# Variants of a Three-Helix Minibinder against ArsD

The target is the arsenical resistance operon transcriptional repressor ArsD, from the Asgard group.

Target sequence: MKDIKKRKHKMNELIIFEMDLTGGTCGFPAPIPGLKPADQIRNELIRRNRIINNLKSTFNIEIERIFLKNVSFLNNEIVKNFIFNQGIDAMPVFLLDGNKIVHHGSFPDLDIISQILSKEIPKKSE

Starting binder, the first running best: SPEEERALSIAQQLLMFGDDHLEEALRRIEELIENARGYSPEVRESLDFVRELVLLKIARIRARRQ

This is the structural model for those sequences.
């Protein structure tokens, strides 16, 4: 009885640490060498956004995205050290509840991320 | 500041350079760091982080190409 209200307000948090695929807003004078075509970037952004929206629908979870150009990106020592040791290819990094990296190195499809999260947190509707 | 925001955006773009262009990315991030001596400690730390990631990737590519 005593912990029912705490469980009702207890919400898991997922933070996704990413690079901005659009290349940012700076006045960089030349195209970024090796950047993917604009249509591929747009489709990937749409895919990621759909996945995030579906995860919020499926789990009682808060989702935040932090991009490298944001100074707060380095505030989490676990993720900072992880990326430093693994390199650029470690991104995106999926950090659960501020202390557990549950996935890195790709933005996987919904079913894969859902399987990963199901091991850690209960779904909203059964 | 606008100048600091621009520097962080450029730094992220330099990380997106293709493997054959990472030495250019290194030169460019070192130039950004040189010009950042008056920026906040958080911005300078972020620029240094990018530099280290570029260096790590260059080292890995050089090891594979030996």
């Amino acid at each position: 009885m005593k912990d029912i209200k705490k469980r009702k307000h207890k919400m898991n948090e997922l933070i996704i640490f990413e690079m901005d695929l659009t290349g940012g807003t700076c006045g960089f004078p030349a195209p970024i060498p090796g950047l993917k075509p604009a249509d591929q970037i747009r489709n990937e952004l749409i895919r990621r956004n759909r996945i995030i929206n579906n995860l919020k629908s499926t789990f009682n979870i808060e989702i935040e995205r932090i991009f490298l150009k944001n100074v707060s990106f380095l505030n989490n020592e676990i993720v900072k050290n992880f990326i430093f040791n693994q390199g650029i290819d470690a991104m995106p990094v999926f950090l659960l509840d501020g202390n557990k990296i549950v996935h890195h190195g790709s933005f996987p499809d919904l079913d894969i991320i859902s399987q990963i999260l199901s091991k850690e947190i209960p779904k909203k509707s059964e | 500041s606008p100048e600091e925001e621009r520097a962080l955006s450029i730094a992220q773009q330099l990380l997106m350079f293709g493997d054959d262009h990472l030495e250019e990315a290194l030169r460019r991030i070192e130039e950004l760091i040189e010009n950042a001596r008056g920026y906040s400690p958080e911005v300078r730390e972020s620029l240094d982080f990018v530099r280290e990631l570029v260096l790590l990737k260059i080292a890995r590519i050089r090891a594979r190409r030996q």

Every structure and binding outcome described here was computed with a structure prediction model; none was measured.

## Helix 1 against M19, D20 and L68

The first variant carries Q12L in helix 1 of the binder and E42I in helix 3. The predicted effect of the pair on target engagement is a large reduction relative to the running best. In the running best, Q12 lies against the target's M19, D20 and L68, and its side chain hydrogen-bonds to the backbone of D20; E42 only grazes the target's V71. With both substitutions, the model no longer places the binder with confidence. Leucine cannot form the hydrogen bond that glutamine made, which may contribute, though the two changes are not separated. The running best is unchanged.

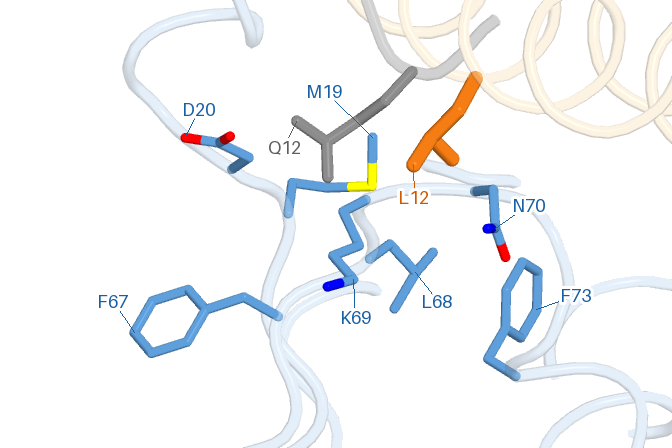
Close-up of Q12L near the target's M19, D20, L68 and K69, with the old side chain in gray, the new one in orange and the target's residues in blue. Throughout, dashed lines are the polar contacts of just the one model drawn; the text counts only contacts that most of the models share.

The next variant combines Q12N with L53V, a substitution in helix 3. If the two are introduced, the predicted verdict for binding is severe impairment. Q12 makes the contacts just described, while L53 packs against the target's I83 and G87. Neither new side chain has a reliable predicted position. Asparagine is polar like glutamine but shorter, and valine is smaller than leucine, so lost reach or lost bulk could each be involved. Neither substitution is kept.

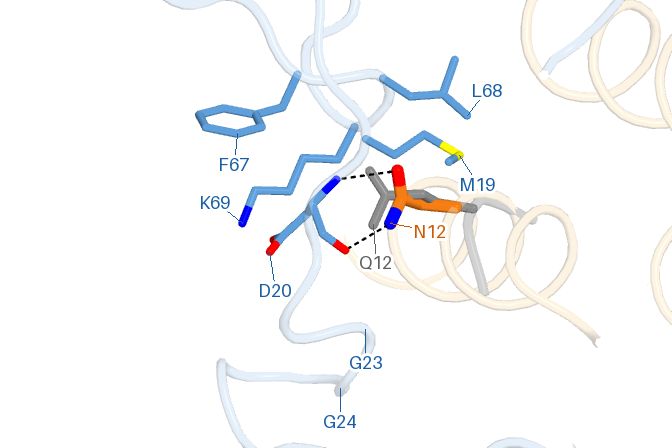
Close-up of Q12N, with the target's M19, D20, G23 and L68 among the residues drawn.

## Helix 3 against I83, F84 and G87

E52I and L53Y change two neighboring residues in helix 3. Provided both are present, the binder's hold on the target is predicted to loosen greatly. Before the change, E52 packs on the target's F84 and L53 on I83 and G87. Afterward, the prediction gives no dependable arrangement of the two chains. Tyrosine is larger than leucine and carries a polar hydroxyl, so it may suit the space beside I83 and G87 poorly; the part played by E52I remains open. The running best stands.

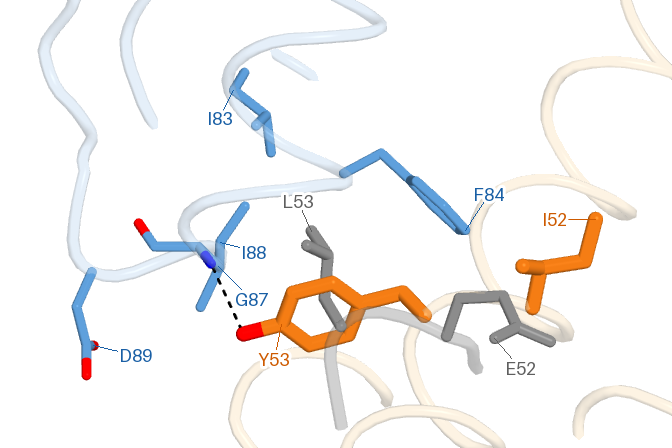
Close-up of L53Y and E52I, with the target's I83, F84, G87 and I88 among the residues drawn.

Three substitutions come together in the next variant: R6N and L8F in helix 1, and F49L in helix 3. Their predicted effect on target engagement is a large reduction relative to the running best. R6 has only a marginal contact with the target's C26, and L8 packs on K69. F49 has far more to lose, since it touches the target's L68, L74, K80, I83 and F84. No trustworthy pose remains from which to read the new contacts. Leucine is smaller than phenylalanine and lacks its aromatic ring, a plausible but unisolated cause. All three substitutions are dropped.

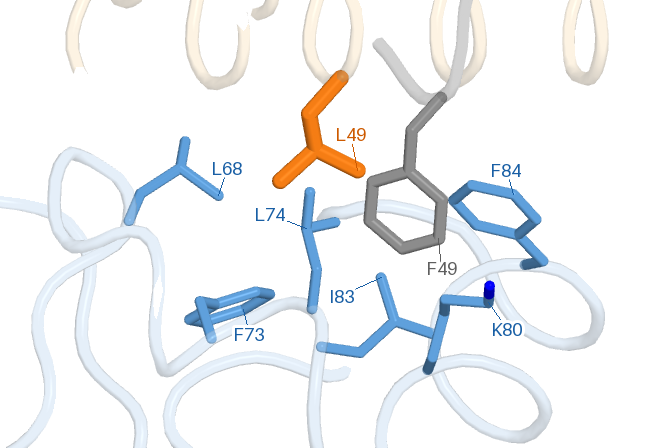
Close-up of F49L, with the target's L68, L74, K80, I83 and F84 among the residues drawn.

I10M in helix 1 is joined by L53A in helix 3. If this pair is introduced, the predicted verdict for binding is marked impairment. I10 packs on the target's F28, and L53 on I83 and G87, until the substitutions leave the binder's placement uncertain. Alanine removes most of leucine's nonpolar side chain, which may weaken the contact with I83, but I10M cannot be excluded as a cause. The running best goes forward without either.

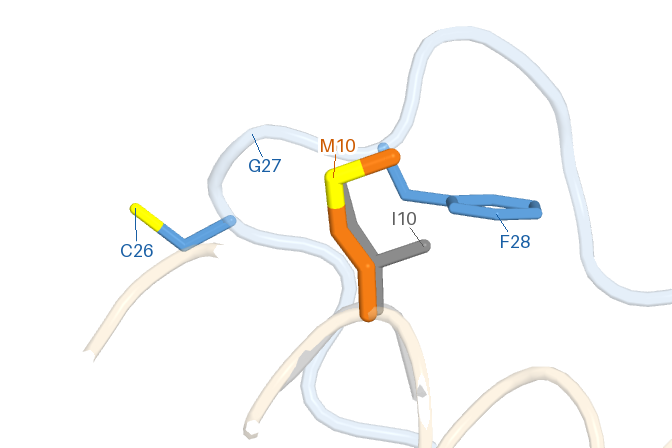
Close-up of I10M beside the target's C26, G27 and F28.

## From the F17 loop to K80

This variant has L8I in helix 1, F17L in the loop that follows it, and E45Y in helix 3. Provided all three are present, the binder's hold on the target is predicted to loosen, though the interface can still be read. I8 keeps the contact with the target's K69. L17 touches only I32, where F17 also reached F28 and P33. Y45 packs on L74 and K80 and hydrogen-bonds to K80, replacing the salt bridge made by E45. Elsewhere, R60 gains packing on Q86 while F49 loses L68. The smaller side chain at position 17 and the lost charge pairing at 45 are both possible reasons. None of the three is retained.

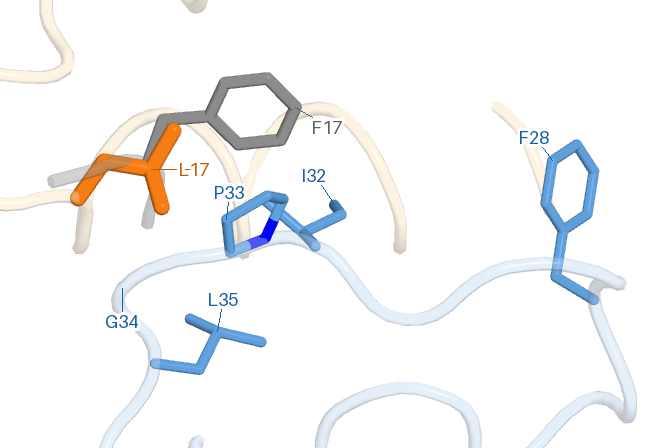
Close-up of F17L, with the target's F28, I32 and P33 among the residues drawn.

S9K and L15R both add positive charge to helix 1. Their predicted effect on target engagement is a large reduction relative to the running best. S9 sits at the margin of the target's G23, C26 and K69, while L15 packs on the nonpolar L68 and I88. The substituted binder has no well-defined predicted position. Arginine's charge is a poor match for L68 and I88, and a lysine at position 9 would bring like charge toward K69; either could matter. The running best is as before.

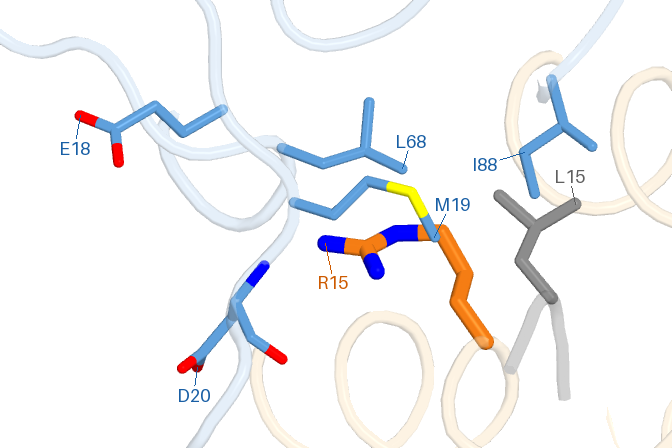
Close-up of L15R, with the target's M19, L68 and I88 among the residues drawn.

Next come Q13V in helix 1 and E45Y and L53I in helix 3. If they are introduced together, the predicted verdict for binding is severe impairment. Q13 packs on the target's G23, F28 and I32, and its side chain hydrogen-bonds to the backbone of G23. E45 pairs with K80, and L53 packs on I83 and G87. The new contacts cannot be read with any confidence. Valine cannot replace glutamine's hydrogen bond, one likely cost among three overlapping changes. None is carried forward.

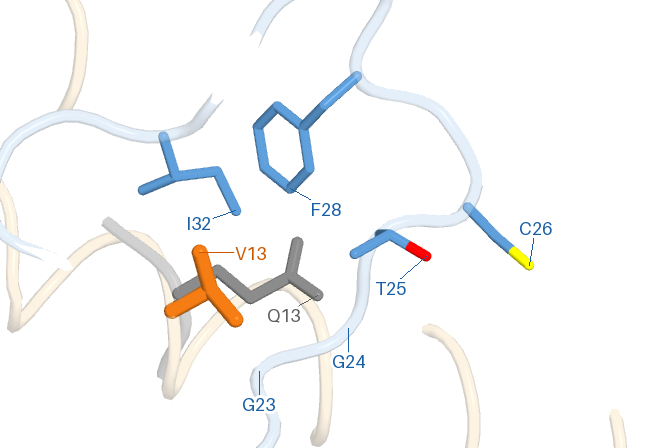
Close-up of Q13V, with the target's G23, F28 and I32 among the residues drawn.

## Helix 2, away from the contact surface

L22A is a single substitution in helix 2. Provided it is present, the binder's hold on the target is predicted to tighten. Neither L22 nor A22 has a steady contact with the target, so the benefit cannot come from a direct contact at this position. The one gain listed elsewhere is packing between the binder's M16 and the target's L35. The contacts do not explain how the smaller side chain leads to that change. L22A is carried forward, and the design containing it becomes the running best.

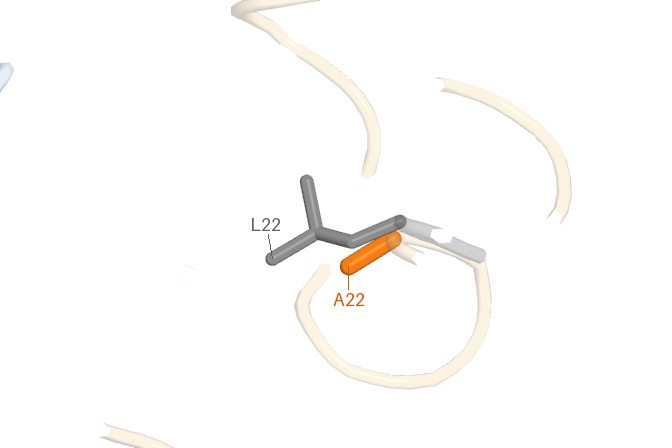
Close-up of L22A, where no target residue is close enough to be drawn.

Built on that design, the next variant carries L8I in helix 1 and L53F in helix 3. The predicted effect of the two on target engagement is a large reduction relative to the running best. L8 packs on the target's K69, and L53 now reaches I88 as well as I83 and G87. The substituted design has no dependable pose. Phenylalanine is bulkier than leucine and may not be accommodated beside these three residues, although L8I is present too. The running best keeps leucine at both positions.

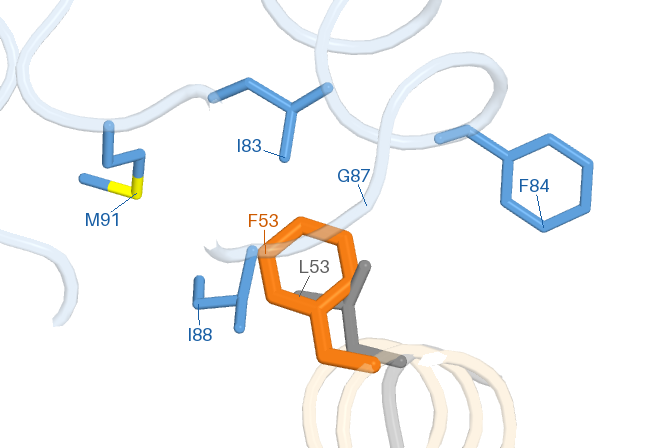
Close-up of L53F, with the target's I83, F84, G87 and I88 among the residues drawn.

## The K69 edge and the far end of helix 3

E5Q and Q12E lie in helix 1, and L55K lies in helix 3. If the three are introduced, the predicted verdict for binding is improvement. E5 had no steady target contact, whereas the side chain of Q5 hydrogen-bonds to the backbone of K69. E12 keeps the packing on M19, D20 and L68 and adds K69; its side chain now hydrogen-bonds to the backbone of D20, L68 and K69. Position 55 has no steady contact before or after. E12 does sit near the like charge of the target's D20, a cost that the added hydrogen bonds may outweigh. All three substitutions are carried forward in the new running best, with no way to divide the credit.

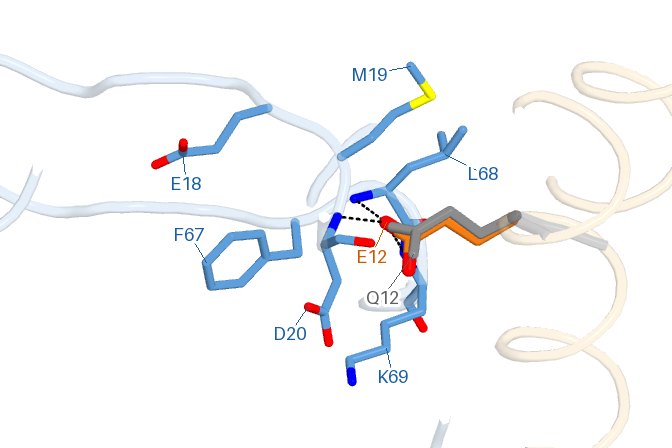
Close-up of Q12E, with the target's M19, D20, L68 and K69 among the residues drawn.

M16K in helix 1, F17Y in the following loop and L56F in helix 3 form the next variant. Provided they are present, the binder's hold on the target is predicted to loosen. K16 gives up L35 but gains L21 and side-chain hydrogen bonds to the backbone of D20 and T22. Y17 keeps I32 and P33, and F56 packs on N85, Q86 and G87, which L56 barely met. R60 also gains a salt bridge with D89. Against this, E12 loses its hydrogen bond to the backbone of K69, Q13 its packing on G23, and E42 its packing on V71. Those losses in the binder's other contacts may outweigh the local gains. The running best is unchanged.

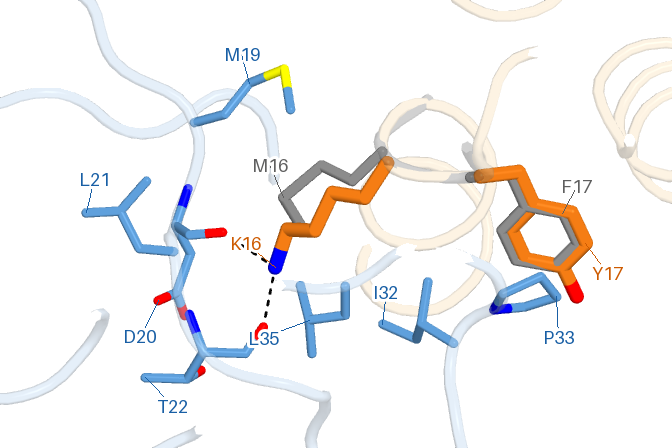
Close-up of M16K and F17Y, with the target's M19, D20, I32 and P33 among the residues drawn.

S9D in helix 1 is paired with L56K in helix 3. The predicted effect of this pair on target engagement is an improvement relative to the running best. D9 remains only marginally in touch with the target's K69, as S9 was. K56 packs on F84, where L56 made only slight contact with F84, N85, Q86 and G87. R60 gains a salt bridge with D89, while Q13 loses its packing on I32. Aspartate's charge is opposite to that of K69, which may help even at the margin, but the pair cannot be separated. Both substitutions join the running best.

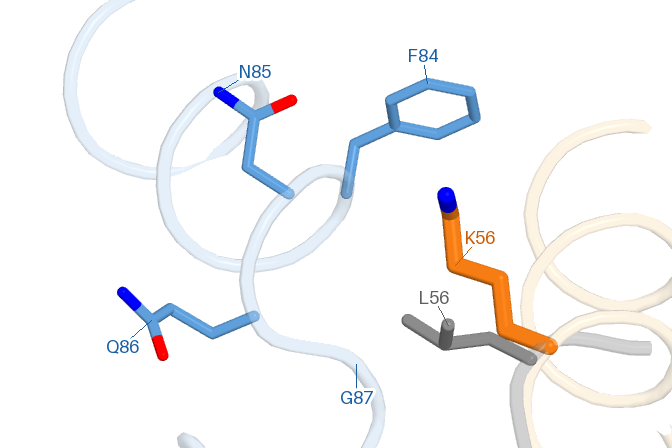
Close-up of L56K beside the target's F84, N85, Q86 and G87.

## The F49 contact and the loop at I32

F49Q stands alone, in helix 3. If it is introduced, the predicted verdict for binding is severe impairment. F49 packs on the target's L68, L74, K80, I83 and F84; with Q49 the model offers no confident interface at all. Because nothing else changes, the predicted loss belongs to this substitution. Glutamine is polar and has no aromatic ring, so it is probably a poor replacement in a largely nonpolar setting. F49 stays in the running best.

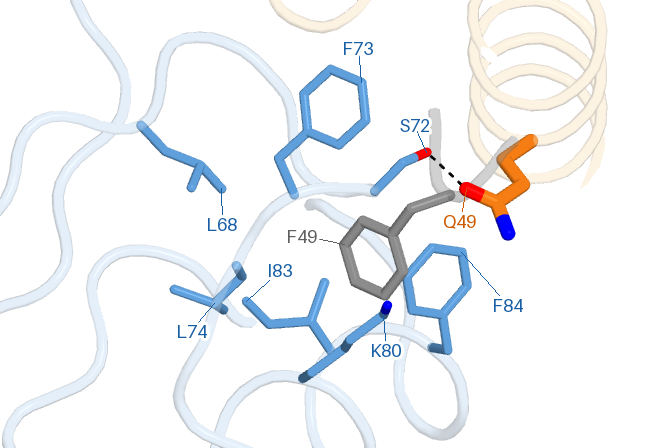
Close-up of F49Q, with the target's L68, L74, K80, I83 and F84 among the residues drawn.

F17V in the loop appears with R60Y near the end of helix 3. Provided both are present, the binder's hold on the target is predicted to stay about the same. V17 only skims I32, P33, G34 and L35, where F17 packed on I32. Y60 loses the salt bridge with the target's D89 and has no steady contact. In partial exchange, Q13 packs on I32, H21 packs on G34, and the backbone of G18 hydrogen-bonds with that of G34. These gains may offset the losses. Neither substitution is adopted.

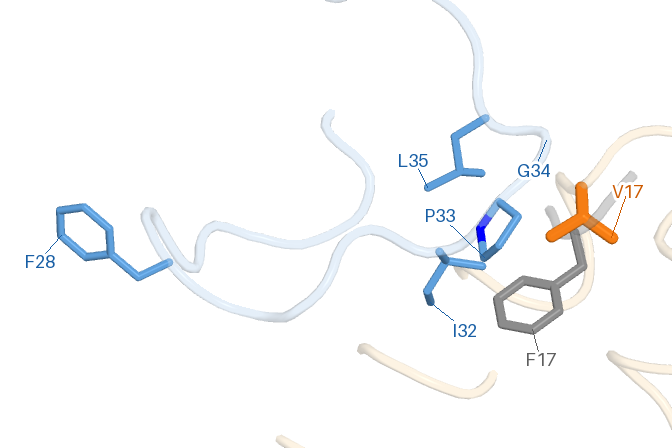
Close-up of F17V, with the target's I32, P33, G34 and L35 among the residues drawn.

E12K and Q13M sit side by side in helix 1, with K56V in helix 3. Their predicted effect on target engagement is a large reduction relative to the running best. E12 hydrogen-bonds to the backbone of D20, L68 and K69, Q13 to that of G23, and K56 packs on F84. None of these contacts can be traced reliably after the change. Lysine at position 12 would put positive charge near K69, and methionine cannot make the hydrogen bond of Q13; either may contribute. The running best retains E12, Q13 and K56.

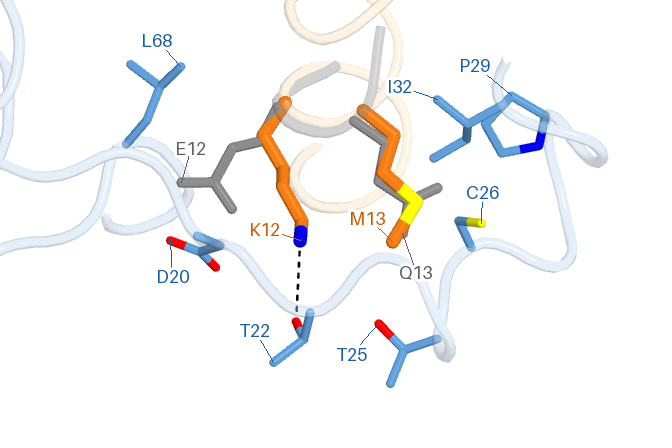
Close-up of E12K and Q13M, with the target's D20, I32 and L68 among the residues drawn.

## Position 15 between L68 and I88

L15N in helix 1 is combined with F49L in helix 3. If both are introduced, the predicted verdict for binding is severe impairment. L15 packs on the target's M19, L68 and I88, and F49 on its broad group from L68 to F84. The altered binder has no settled predicted placement. Asparagine puts a polar group among nonpolar neighbors, while leucine gives F49's neighbors a smaller, nonaromatic partner; the variant cannot say which matters more. Both are left behind.

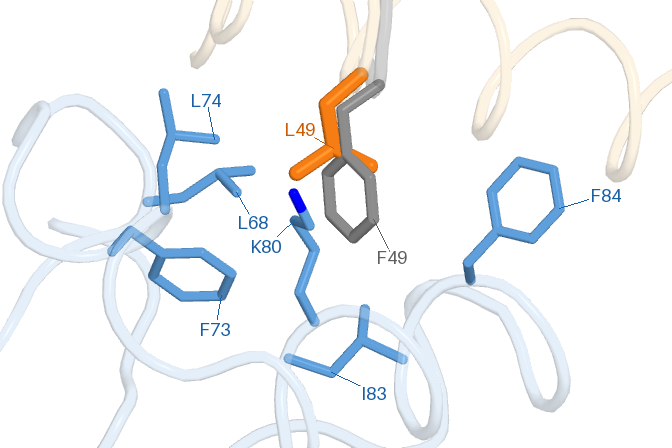
Close-up of F49L, with the target's L68, L74, K80, I83 and F84 among the residues drawn.

L15A in helix 1 is accompanied by F17Y in the loop. Provided the two are present, the binder's hold on the target is predicted to tighten. A15 barely meets M19, L68 and I88, so much of the packing by L15 is given up. Y17 packs on P33 as well as I32, whereas F17 held only I32. Tyrosine keeps the aromatic ring, and its added contact may help offset the loss at position 15, although the shares of the two substitutions are unknown. Both are carried forward.

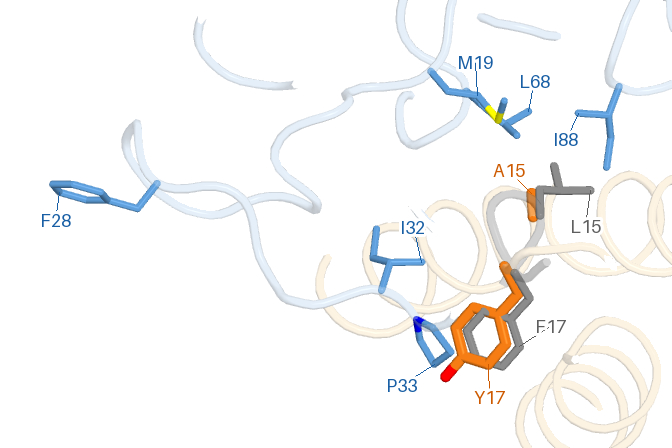
Close-up of L15A and F17Y, with the target's M19, I32, P33, L68 and I88 among the residues drawn.

## The final design

The last running best is the overall best, and it is predicted to bind far better than the starting design. It combines E5Q, S9D, Q12E, L15A, F17Y, L22A, L55K and L56K, and its interface is predicted with confidence.

Final binder: SPEEQRALDIAEQLAMYGDDHAEEALRRIEELIENARGYSPEVRESLDFVRELVKKKIARIRARRQ

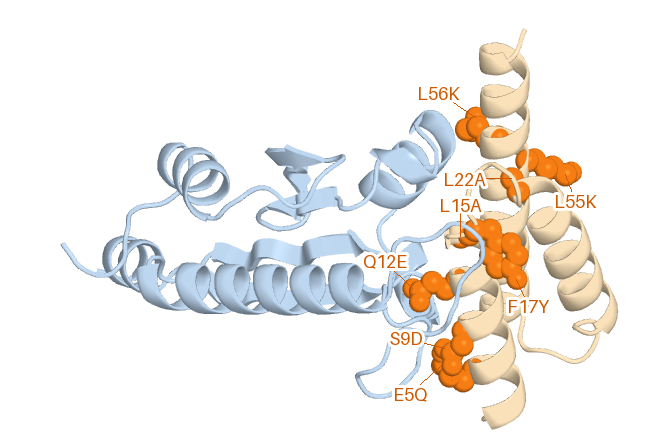
The whole final complex, with the target in pale blue, the binder in pale orange and the side chains that differ from the start shown as orange spheres.

## What this target wants from a binder

The predictions favor an aromatic, nonpolar side chain at position 49, facing the target's L68, L74, K80, I83 and F84. This is the firmest lesson, because F49Q fails in the predictions on its own; F49L also fares badly twice, each time in company. Leucine is favored at position 53, against I83, G87 and I88. Valine, tyrosine, alanine, isoleucine and phenylalanine all accompany large predicted losses there, but never alone.

In helix 1, the predictions favor side chains that hydrogen-bond to the target's backbone: glutamate at position 12, toward D20, L68 and K69, and glutamine at position 13, toward G23. Leucine, asparagine or lysine at 12, and valine or methionine at 13, are best avoided, with the caution that each arrived with other changes. Glutamate at position 45 is worth keeping for its salt bridge with K80, since both variants with tyrosine there are predicted to be weaker.

Some positions are more forgiving. Position 15 appears to accept a small alanine, while arginine and asparagine appear only in variants that do badly. In the loop, tyrosine at position 17 is compatible with the best prediction, but it also occurs in a weaker variant, so its own value is unsettled. Lysine at position 56 and aspartate at position 9 are favored only as a pair. Finally, L22A shows that a residue without steady target contact can still affect predicted binding, for reasons the contacts leave open.